The target here is a MORN repeat variant from bacteria, and the sequence may cover just one domain of a longer protein. The binder is a 93-residue minibinder. Every structure below is a computed model, and every verdict on binding is a prediction scored from such a model, not a laboratory measurement.

Target sequence: MKALLFFSCYLMVATLVTSDGGNITNEKISLEGVWELQNQQMYEDGTVSEIMENENGYRQVKMYSKGKVMWTRNDPSDSNEWFGYGTYTIKNGMLEERLEYASGPMMKVVDTTQVFRFELVMEKKAYQQIQLDDDGNRFHGESYTRVE

Starting binder sequence: KVKIEKNGNKNTAHIKETKKKKALSKINAVLQYFQRVKGQPIKVPKEIIVPEDAAEVIIQIENGELKKIIFKDKSGKVIKEIDPDGKVIEYKQ

Predicted complex (target, then binder):
Amino acid sequence: MKALLFFSCYLMVATLVTSDGGNITNEKISLEGVWELQNQQMYEDGTVSEIMENENGYRQVKMYSKGKVMWTRNDPSDSNEWFGYGTYTIKNGMLEERLEYASGPMMKVVDTTQVFRFELVMEKKAYQQIQLDDDGNRFHGESYTRVE
Amino acid sequence: KVKIEKNGNKNTAHIKETKKKKALSKINAVLQYFQRVKGQPIKVPKEIIVPEDAAEVIIQIENGELKKIIFKDKSGKVIKEIDPDGKVIEYKQ
């Protein structure tokens, strides 16, 4: 296990070195900024099987800045408060978020799952984070549009 | 295949999978989805051991709480149940 971590760190460094600026001349594509949830998807057998729109007043906003992530959820049908703060990294098309603290209900979830990994599909003003199962198959997606 | 049925305050996920590793993978994905997106269930078992002869898994969530995870064999017979505290009931047939 520890050897895999060292190997992963080496690959991470090599990836950074080989990530030259050759394609940076396209519009700057980055998670930096403020994003609002548009809708969610369920996946079955690699394809979208259902699109779930936000219900009355449901909103979720995510902010990314300099390796930090935070999000807040407004759900008028839910008496609980939902928010989280932590760090993120992007590697090989995967978004990893590690929660450092969160609202009470979410802190109980963190007791069993502290690191969340998503496939990242990204454009300048929109992104999708896709939860994968342990085999790498798409399960659930969240689509966001840029606020800032 | 994973199917999620909602009926009032009950959510039931049905997972048809005969391979233990893939079944566990889908169980974890369902639980993470509910916890992250629906905010519940908060309490889930810390360890889930899928029986070798499982062919279907049923995850029952009622009033936002996990009630049990049920494993069925190919004939549809219940062979194992796990509650949120990790208590296991095995049906020996």

The starting design meets the target mainly through its first strand and first helix. On the strand, the binder's K1 pairs its positive charge with the target's E44 and D45, while the binder's V2 rests against the target's F139. Along the helix, the binder's A29, V30 and Y33 gather around that same F139, and Y33 also reaches the target's H140. The binder's S25 and Q32 add hydrogen bonds to the target's D134 backbone and to Q131. Further along, the binder's R36 sits against the target's F116 and F118, hydrogen-bonds to H140 and forms a salt bridge with E142. The binder's Q35 lies on the target's V109, and V37 lies on H140.

So the target offers two kinds of surface: greasy, aromatic patches (F116, F118, F139) and acidic spots (E44, D45, E142 and the loop D133 to D135). Each mutant below is compared with the working design, meaning the best one so far.

## G39W

G39 sits in the binder's loop just after the first helix, where it only grazes the target's R73 and W82. The substitution swaps the smallest residue for the largest. Does the mutant bind more tightly or more loosely than the working design?

Neither: it is predicted to bind about as well, so the working design stays as it is. W39 now lies against the target's W71, W82, L99 and A102, but the binder settles into a shifted placement. Q32 loses its bond to the target's Q131, and R36 loses its salt bridge with E142 and its backbone hydrogen bond to R73. The new aromatic contact probably pays for those losses and little more.

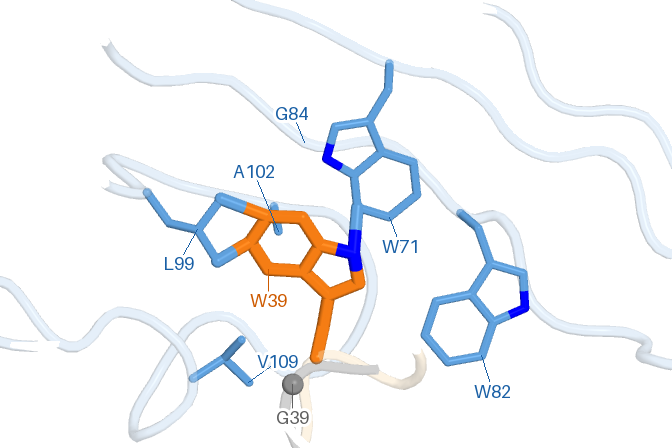
Close-up of G39W, with the old binder laid onto the new pose: the old side chain is gray, the new one orange, and the target's W71, W82, G84, L99, A102 and V109 blue. Throughout, dashed lines are the polar contacts of just the one model drawn; the text goes by what most predictions agree on, which may be fewer bonds.

## K1R

K1 opens the binder's first strand and forms salt bridges with the target's E44 and D45. Arginine keeps the positive charge on a bulkier head. Does binding to the target drop?

No, the prediction holds steady, and K1 remains in the working design. R1 keeps the salt bridge with the target's D45 but no longer engages E44. With the charge unchanged, a similar result is unsurprising.

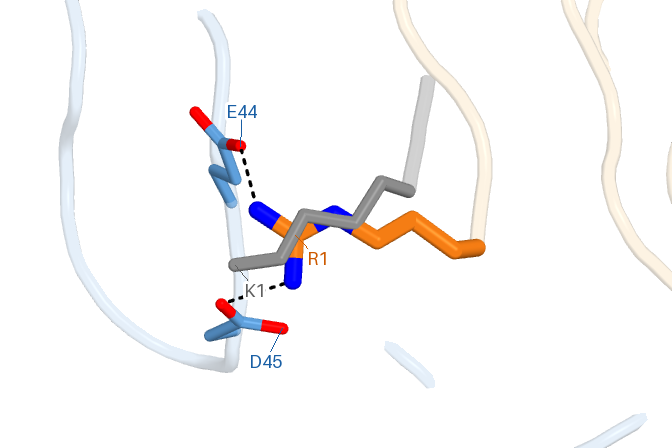
Close-up of K1R beside the target's E44 and D45.

## V2L with R36H

Two substitutions come together. V2, on the binder's first strand, rests on the target's F139. R36, on the helix, touches F116 and F118, bonds to H140, pairs with E142 and uses its own backbone to bond to R73. Is the double mutant a stronger binder, a weaker binder, or no change?

A weaker binder, by prediction, and neither substitution is kept. The model finds no placement it can trust, so there are no new contacts to read. Histidine is shorter than arginine and mostly uncharged at neutral pH, which may weaken the pairing with the target's E142. Still, the two changes can't be separated here.

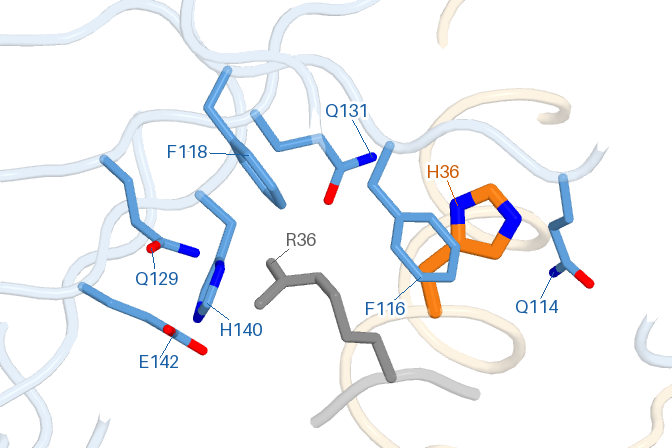
Close-up of R36H near the target's Q114, F116, F118, Q129, Q131, H140 and E142.

## K22N

K22 lies near the start of the binder's helix, where it just reaches the target's D135. Asparagine is shorter and carries no charge. Does this mutant bind more tightly or more loosely than the working design?

More loosely, the prediction says, so K22 stays. Again the modelled placement is too uncertain to yield new contacts. One plausible reason is the lost positive charge, since this end of the helix faces the target's acidic loop.

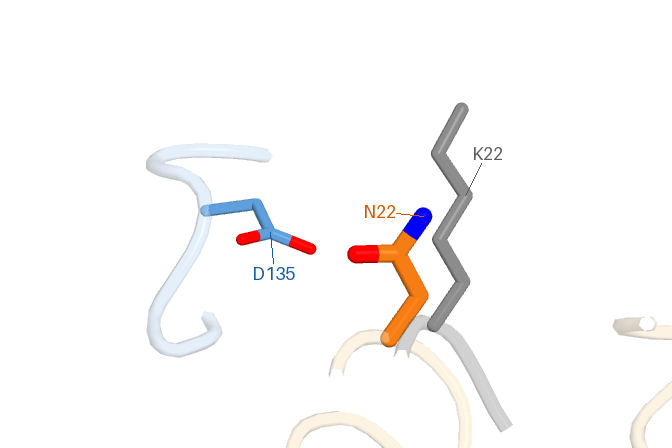
Close-up of K22N near the target's D135.

## E17S with K19D

E17 is on the binder's second strand and K19 in the loop that follows. Neither has a lasting contact with the target. One substitution removes a negative charge and the other turns a positive charge negative. Does binding drop?

No, it is predicted to hold steady, and neither substitution is carried forward. S17 and D19 don't touch the target either. Elsewhere, the binder's K26 gains a salt bridge with the target's D133, and Q32 comes to rest on F116. Those gains don't lift the prediction, and the contacts don't say why.

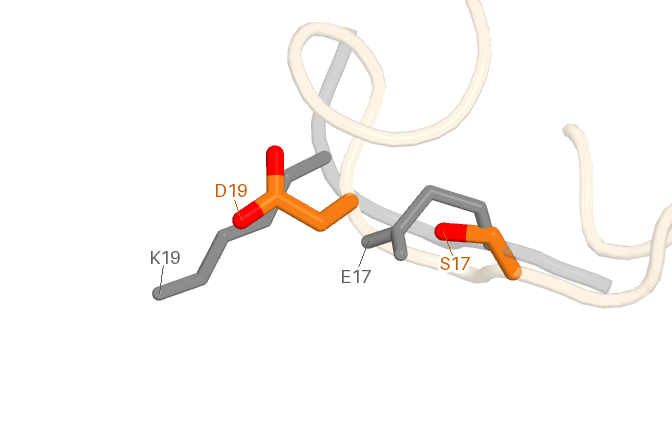
Close-up of E17S and K19D, with no target residue near enough to be drawn.

## A29F

A29 sits mid-helix on the binder, tucked against the target's D133 and F139, with its backbone hydrogen-bonded to Q131. Phenylalanine puts a large ring into that spot. Stronger binder, weaker binder, or no change?

No change is predicted, and A29 is retained. F29 covers more of the target, touching Q131, L132, D133 and F139, and the binder's K22 picks up a salt bridge with D135. But the backbone bond to Q131 goes, as does S25's bond to the D134 backbone, and V30 leaves F139. The extra greasy contact and the lost contacts seem roughly to cancel.

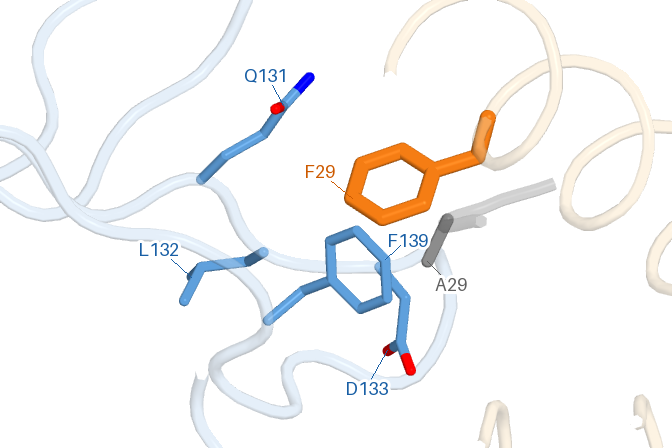
Close-up of A29F against the target's Q131, L132, D133 and F139.

## V2P

Here V2 changes alone. On the binder's first strand, it rests on the target's F139. Does the proline mutant bind more tightly or more loosely than the working design?

More loosely, according to the prediction, so V2 stays. The model offers no dependable position for P2. Proline lacks the backbone hydrogen that strands use in pairing, so it may disturb the strand that holds this residue against the target.

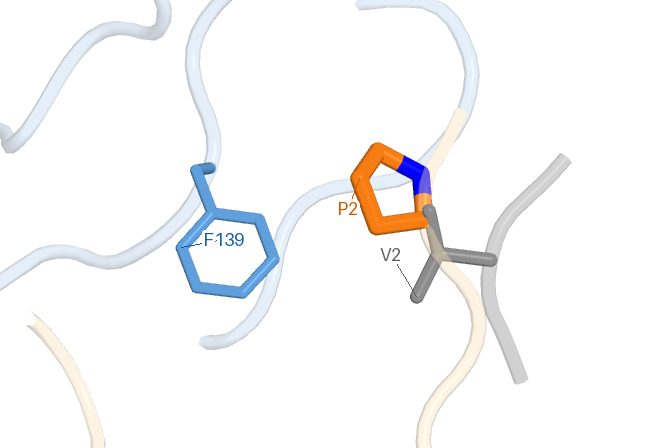
Close-up of V2P near the target's F139.

## P41A

P41 lies in the binder's loop beyond the helix and has no lasting contact with the target. Alanine is smaller and leaves the backbone freer. Does binding drop?

No, it is predicted to climb, and P41A joins the working design. A41 doesn't touch the target either, so the contacts don't explain the gain. An indirect effect through the loop's flexibility is possible, but the model doesn't show one.

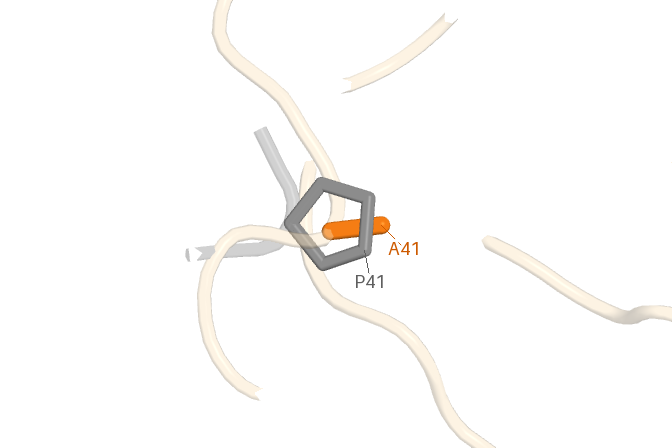
Close-up of P41A, with no target residue near enough to be drawn.

## K1M

In the working design, which now carries A41, the binder's K1 only brushes the target's D45. Methionine trades its charge for a flexible, greasy chain. Is the mutant a stronger binder, a weaker binder, or no change?

A stronger binder, by prediction, so K1M is carried forward alongside P41A. M1 lies against the target's E44, and the binder's S25 gains a hydrogen bond to the D135 backbone. R36 gives up its backbone bond to R73. Giving up a positive charge beside acidic residues would not normally be expected to help, and these contacts don't fully account for the result.

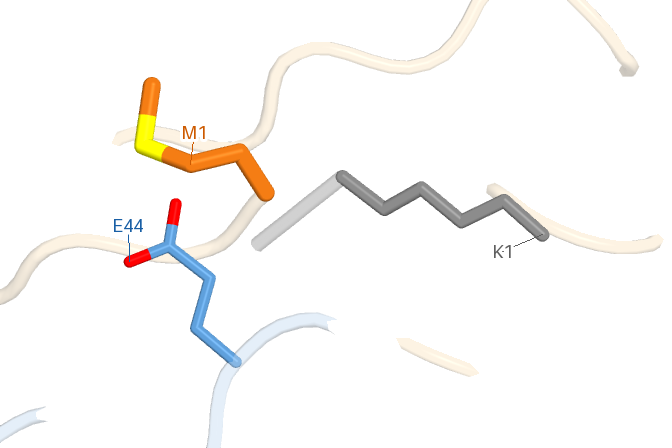
Close-up of K1M against the target's E44.

## R36Y

The binder's R36 still rests on the target's F116 and F118, bonds to H140 and pairs with E142. Tyrosine offers a ring and a hydroxyl but no charge. Does this mutant bind more tightly or more loosely than the working design?

More loosely, by prediction, so R36 stays. Y36 keeps its place on the target's F116 and F118, adds M106 and hydrogen-bonds to E97. The binder's V37 also settles on H140. These gains may not make up for the lost charge pairing with E142.

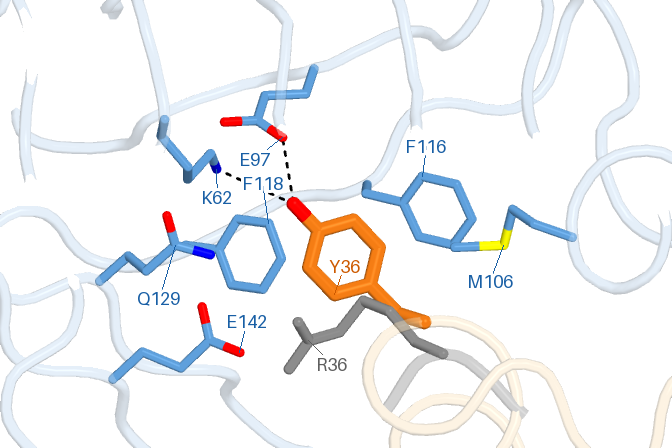
Close-up of R36Y near the target's K62, E97, M106, F116, F118, Q129 and E142.

## Q35M with R36Y

Tyrosine returns at position 36, replacing the arginine that contacts the target's F116, F118, H140 and E142. Next to it, the binder's Q35, which rests on V109, becomes methionine. Does binding drop?

Yes, and the predicted drop is large, so neither substitution is kept. M35 still rests on the target's V109. Y36, however, now sits on W71 and M106, with its backbone bonded to R73, and no longer meets F116 or F118. Losing that aromatic contact may contribute. The fall is steeper than with R36Y alone, but Q35M has not been tested by itself.

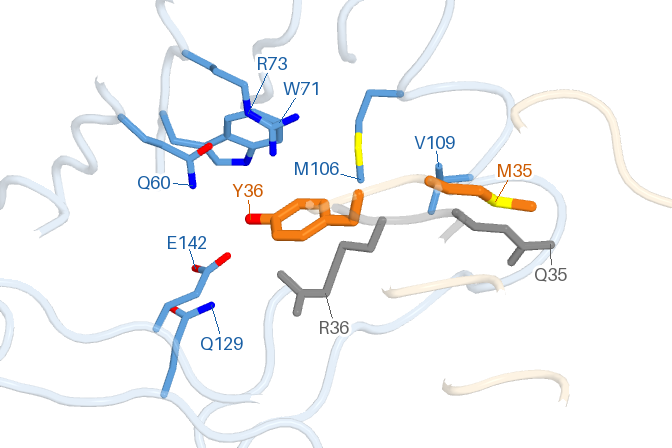
Close-up of R36Y and Q35M near the target's Q60, W71, R73, M106, V109, Q129 and E142.

## K20P with R36Y

This time R36Y, at the site facing the target's F116, F118, H140 and E142, is joined by K20P. K20 sits at the start of the binder's helix, away from the target. Stronger binder, weaker binder, or no change?

A weaker binder is predicted, and both substitutions are dropped. P20 makes no contact. Y36 rests on the target's M106, F116 and F118 but forms no hydrogen bond in this model. As with R36Y alone, the missing charge pair with E142 is a reasonable suspect.

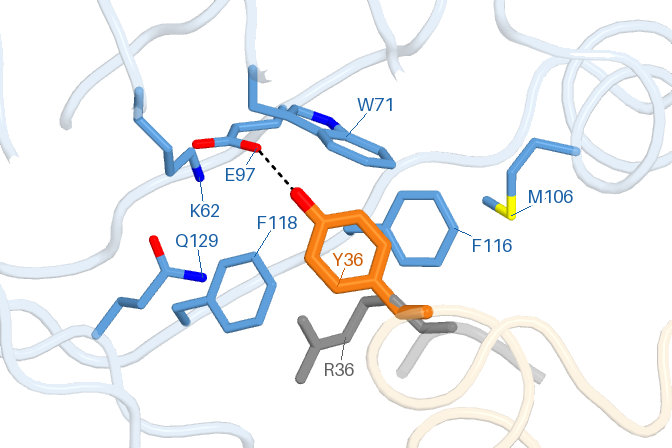
Close-up of R36Y near the target's K62, W71, E97, M106, F116, F118 and Q129.

## V2I with G39A

V2 on the binder's strand rests on the target's F139, and G39 in its loop grazes W82. Both substitutions are modest, each adding a little greasy bulk. Does the double mutant bind more tightly or more loosely than the working design?

Far more loosely, the prediction says, so V2 and G39 both stay. I2 still rests on the target's F139, A39 now sits firmly on W82, and the binder's Q32 and V37 gain contacts with F116 and H140. Against that, M1 leaves E44, V30 leaves F139 and I42 leaves K108. The extra bulk may disturb the neighbouring fit, though the contacts don't reveal which substitution matters more.

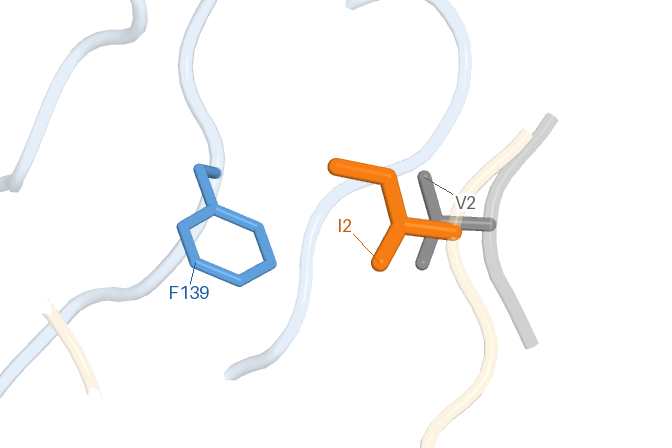
Close-up of V2I against the target's F139.

## V2A with S25R

V2 shrinks to alanine, reducing what it can offer the target's F139. On the binder's helix, S25, whose side chain bonds to the backbone of the target's D134 and D135, becomes a long, positive arginine. Does binding drop?

Yes, by a wide margin in the prediction, and neither substitution survives. The model can't place either new residue with confidence. A smaller greasy surface at position 2 is one possible cause. Arginine's charge would seem to suit the acidic loop, but it doesn't rescue the pair.

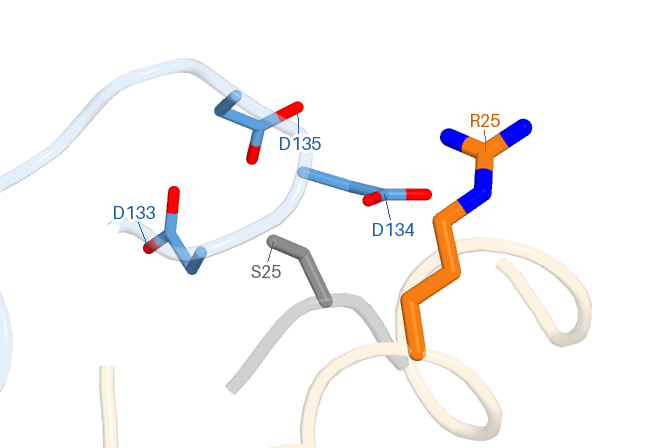
Close-up of S25R near the target's D133, D134 and D135.

## K21G with Y33F

K21, early in the binder's helix, lightly meets the target's D135. Y33, two turns or so later, rests on M42, F139 and H140. Glycine removes a whole side chain, while phenylalanine removes only a hydroxyl. Stronger binder, weaker binder, or no change?

A weaker binder, by prediction, so K21 and Y33 remain. F33 keeps all three target contacts, while G21 touches nothing. The lost positive charge near D135 could matter, but so could the missing hydroxyl, and this mutant can't tell them apart.

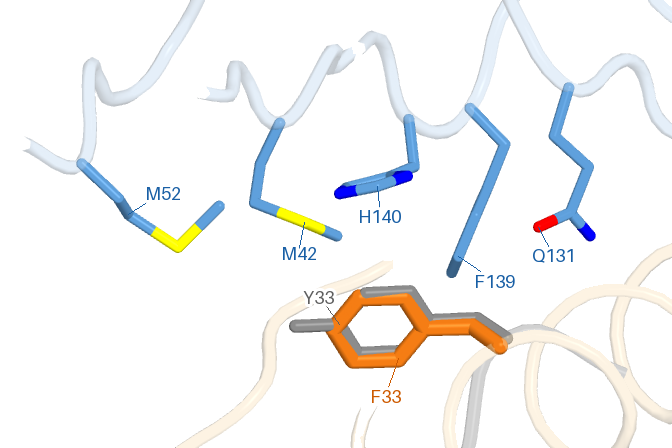
Close-up of Y33F near the target's M42, M52, Q131, F139 and H140.

## R36Y with K92P

R36Y again replaces the arginine that meets the target's F116, F118, H140 and E142. Its partner, K92P, lies near the far end of the binder, in a loop with no lasting target contact. Does this mutant bind more tightly or more loosely than the working design?

More loosely, by prediction, and both substitutions are set aside. P92 stays clear of the target. Y36 hydrogen-bonds to the target's K62 and E97 and rests on F116 and F118. Even two hydrogen bonds, then, may not offset the lost salt bridge with E142.

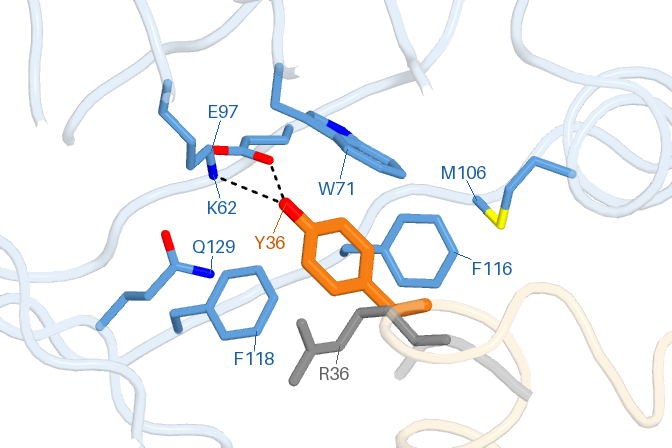
Close-up of R36Y near the target's K62, W71, E97, M106, F116, F118 and Q129.

## R36Y with K38H

R36Y now comes with K38H. R36 holds its usual contacts with the target's F116, F118, H140 and E142, while K38, near the end of the binder's helix, only skims W82. Histidine brings an aromatic ring in place of lysine's long charged chain. Does binding drop?

No, it is predicted to climb, and by a lot. Both substitutions enter the working design. The binder shifts its placement: Y36 hydrogen-bonds to the target's K62, E97 and Q129 and rests on E97, F116 and F118, while H38 sits on W82. The binder's V2 also reaches M42, and K6 forms a salt bridge with D75. S25 loses its bonds to the acidic loop's backbone. Aromatic contact between H38 and W82 may help hold the new placement, but K38H has not been tried without R36Y, so the credit belongs to the pair.

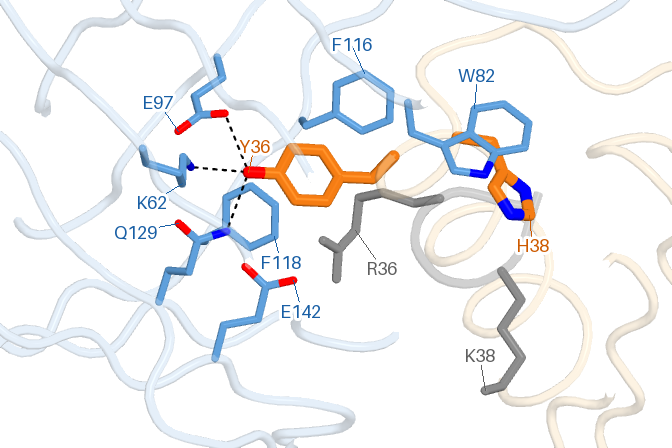
Close-up of R36Y and K38H near the target's K62, W82, E97, F116, F118, Q129 and E142.

## The final design

This last mutant is the overall best, predicted to be far better than the start. It carries K1M, R36Y, K38H and P41A.

Final binder sequence: MVKIEKNGNKNTAHIKETKKKKALSKINAVLQYFQYVHGQAIKVPKEIIVPEDAAEVIIQIENGELKKIIFKDKSGKVIKEIDPDGKVIEYKQ

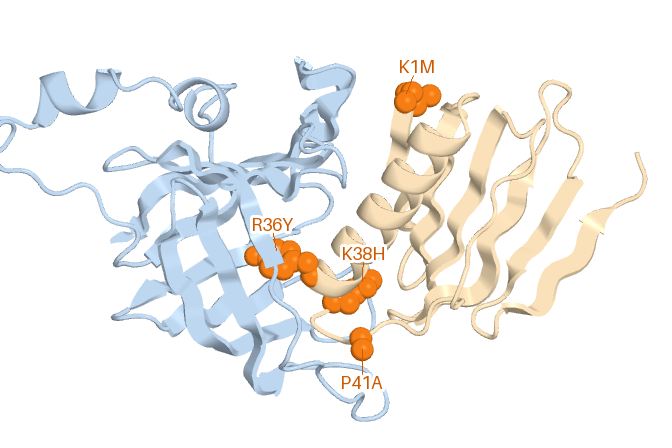
The whole final complex, with the target pale blue, the binder pale orange, and the side chains that differ from the start shown as orange spheres.

## What this target wants from a binder

The predictions favor a compact greasy residue at position 2, facing the target's F139 and M42. Valine outlasts every alternative tried. Proline is predicted to hurt by itself; leucine, isoleucine and alanine appear only in losing pairs, so the case against them is less certain. Nearby, position 29 tolerates either alanine or phenylalanine, and keeping the tyrosine at 33 is the cautious choice.

Position 36 needs a side chain that can cover the target's F116 and F118 while also making polar contacts. Arginine does this with a salt bridge to E142. Tyrosine does it with hydrogen bonds to K62, E97 and Q129, but is predicted to pay off only beside H38, which rests on W82. Judge those two positions together. A tryptophan at 39 can also reach W82, with no predicted gain.

Near the target's acidic loop, D133 to D135, the predictions favor keeping the lysines early in the helix: losing K22 hurts, and losing K21 may. Yet positive charge is no universal answer, since methionine beats lysine at position 1, and arginine at 25 fails alongside V2A. Finally, don't ignore residues that never touch the target: P41A is predicted to help for reasons the contacts leave open.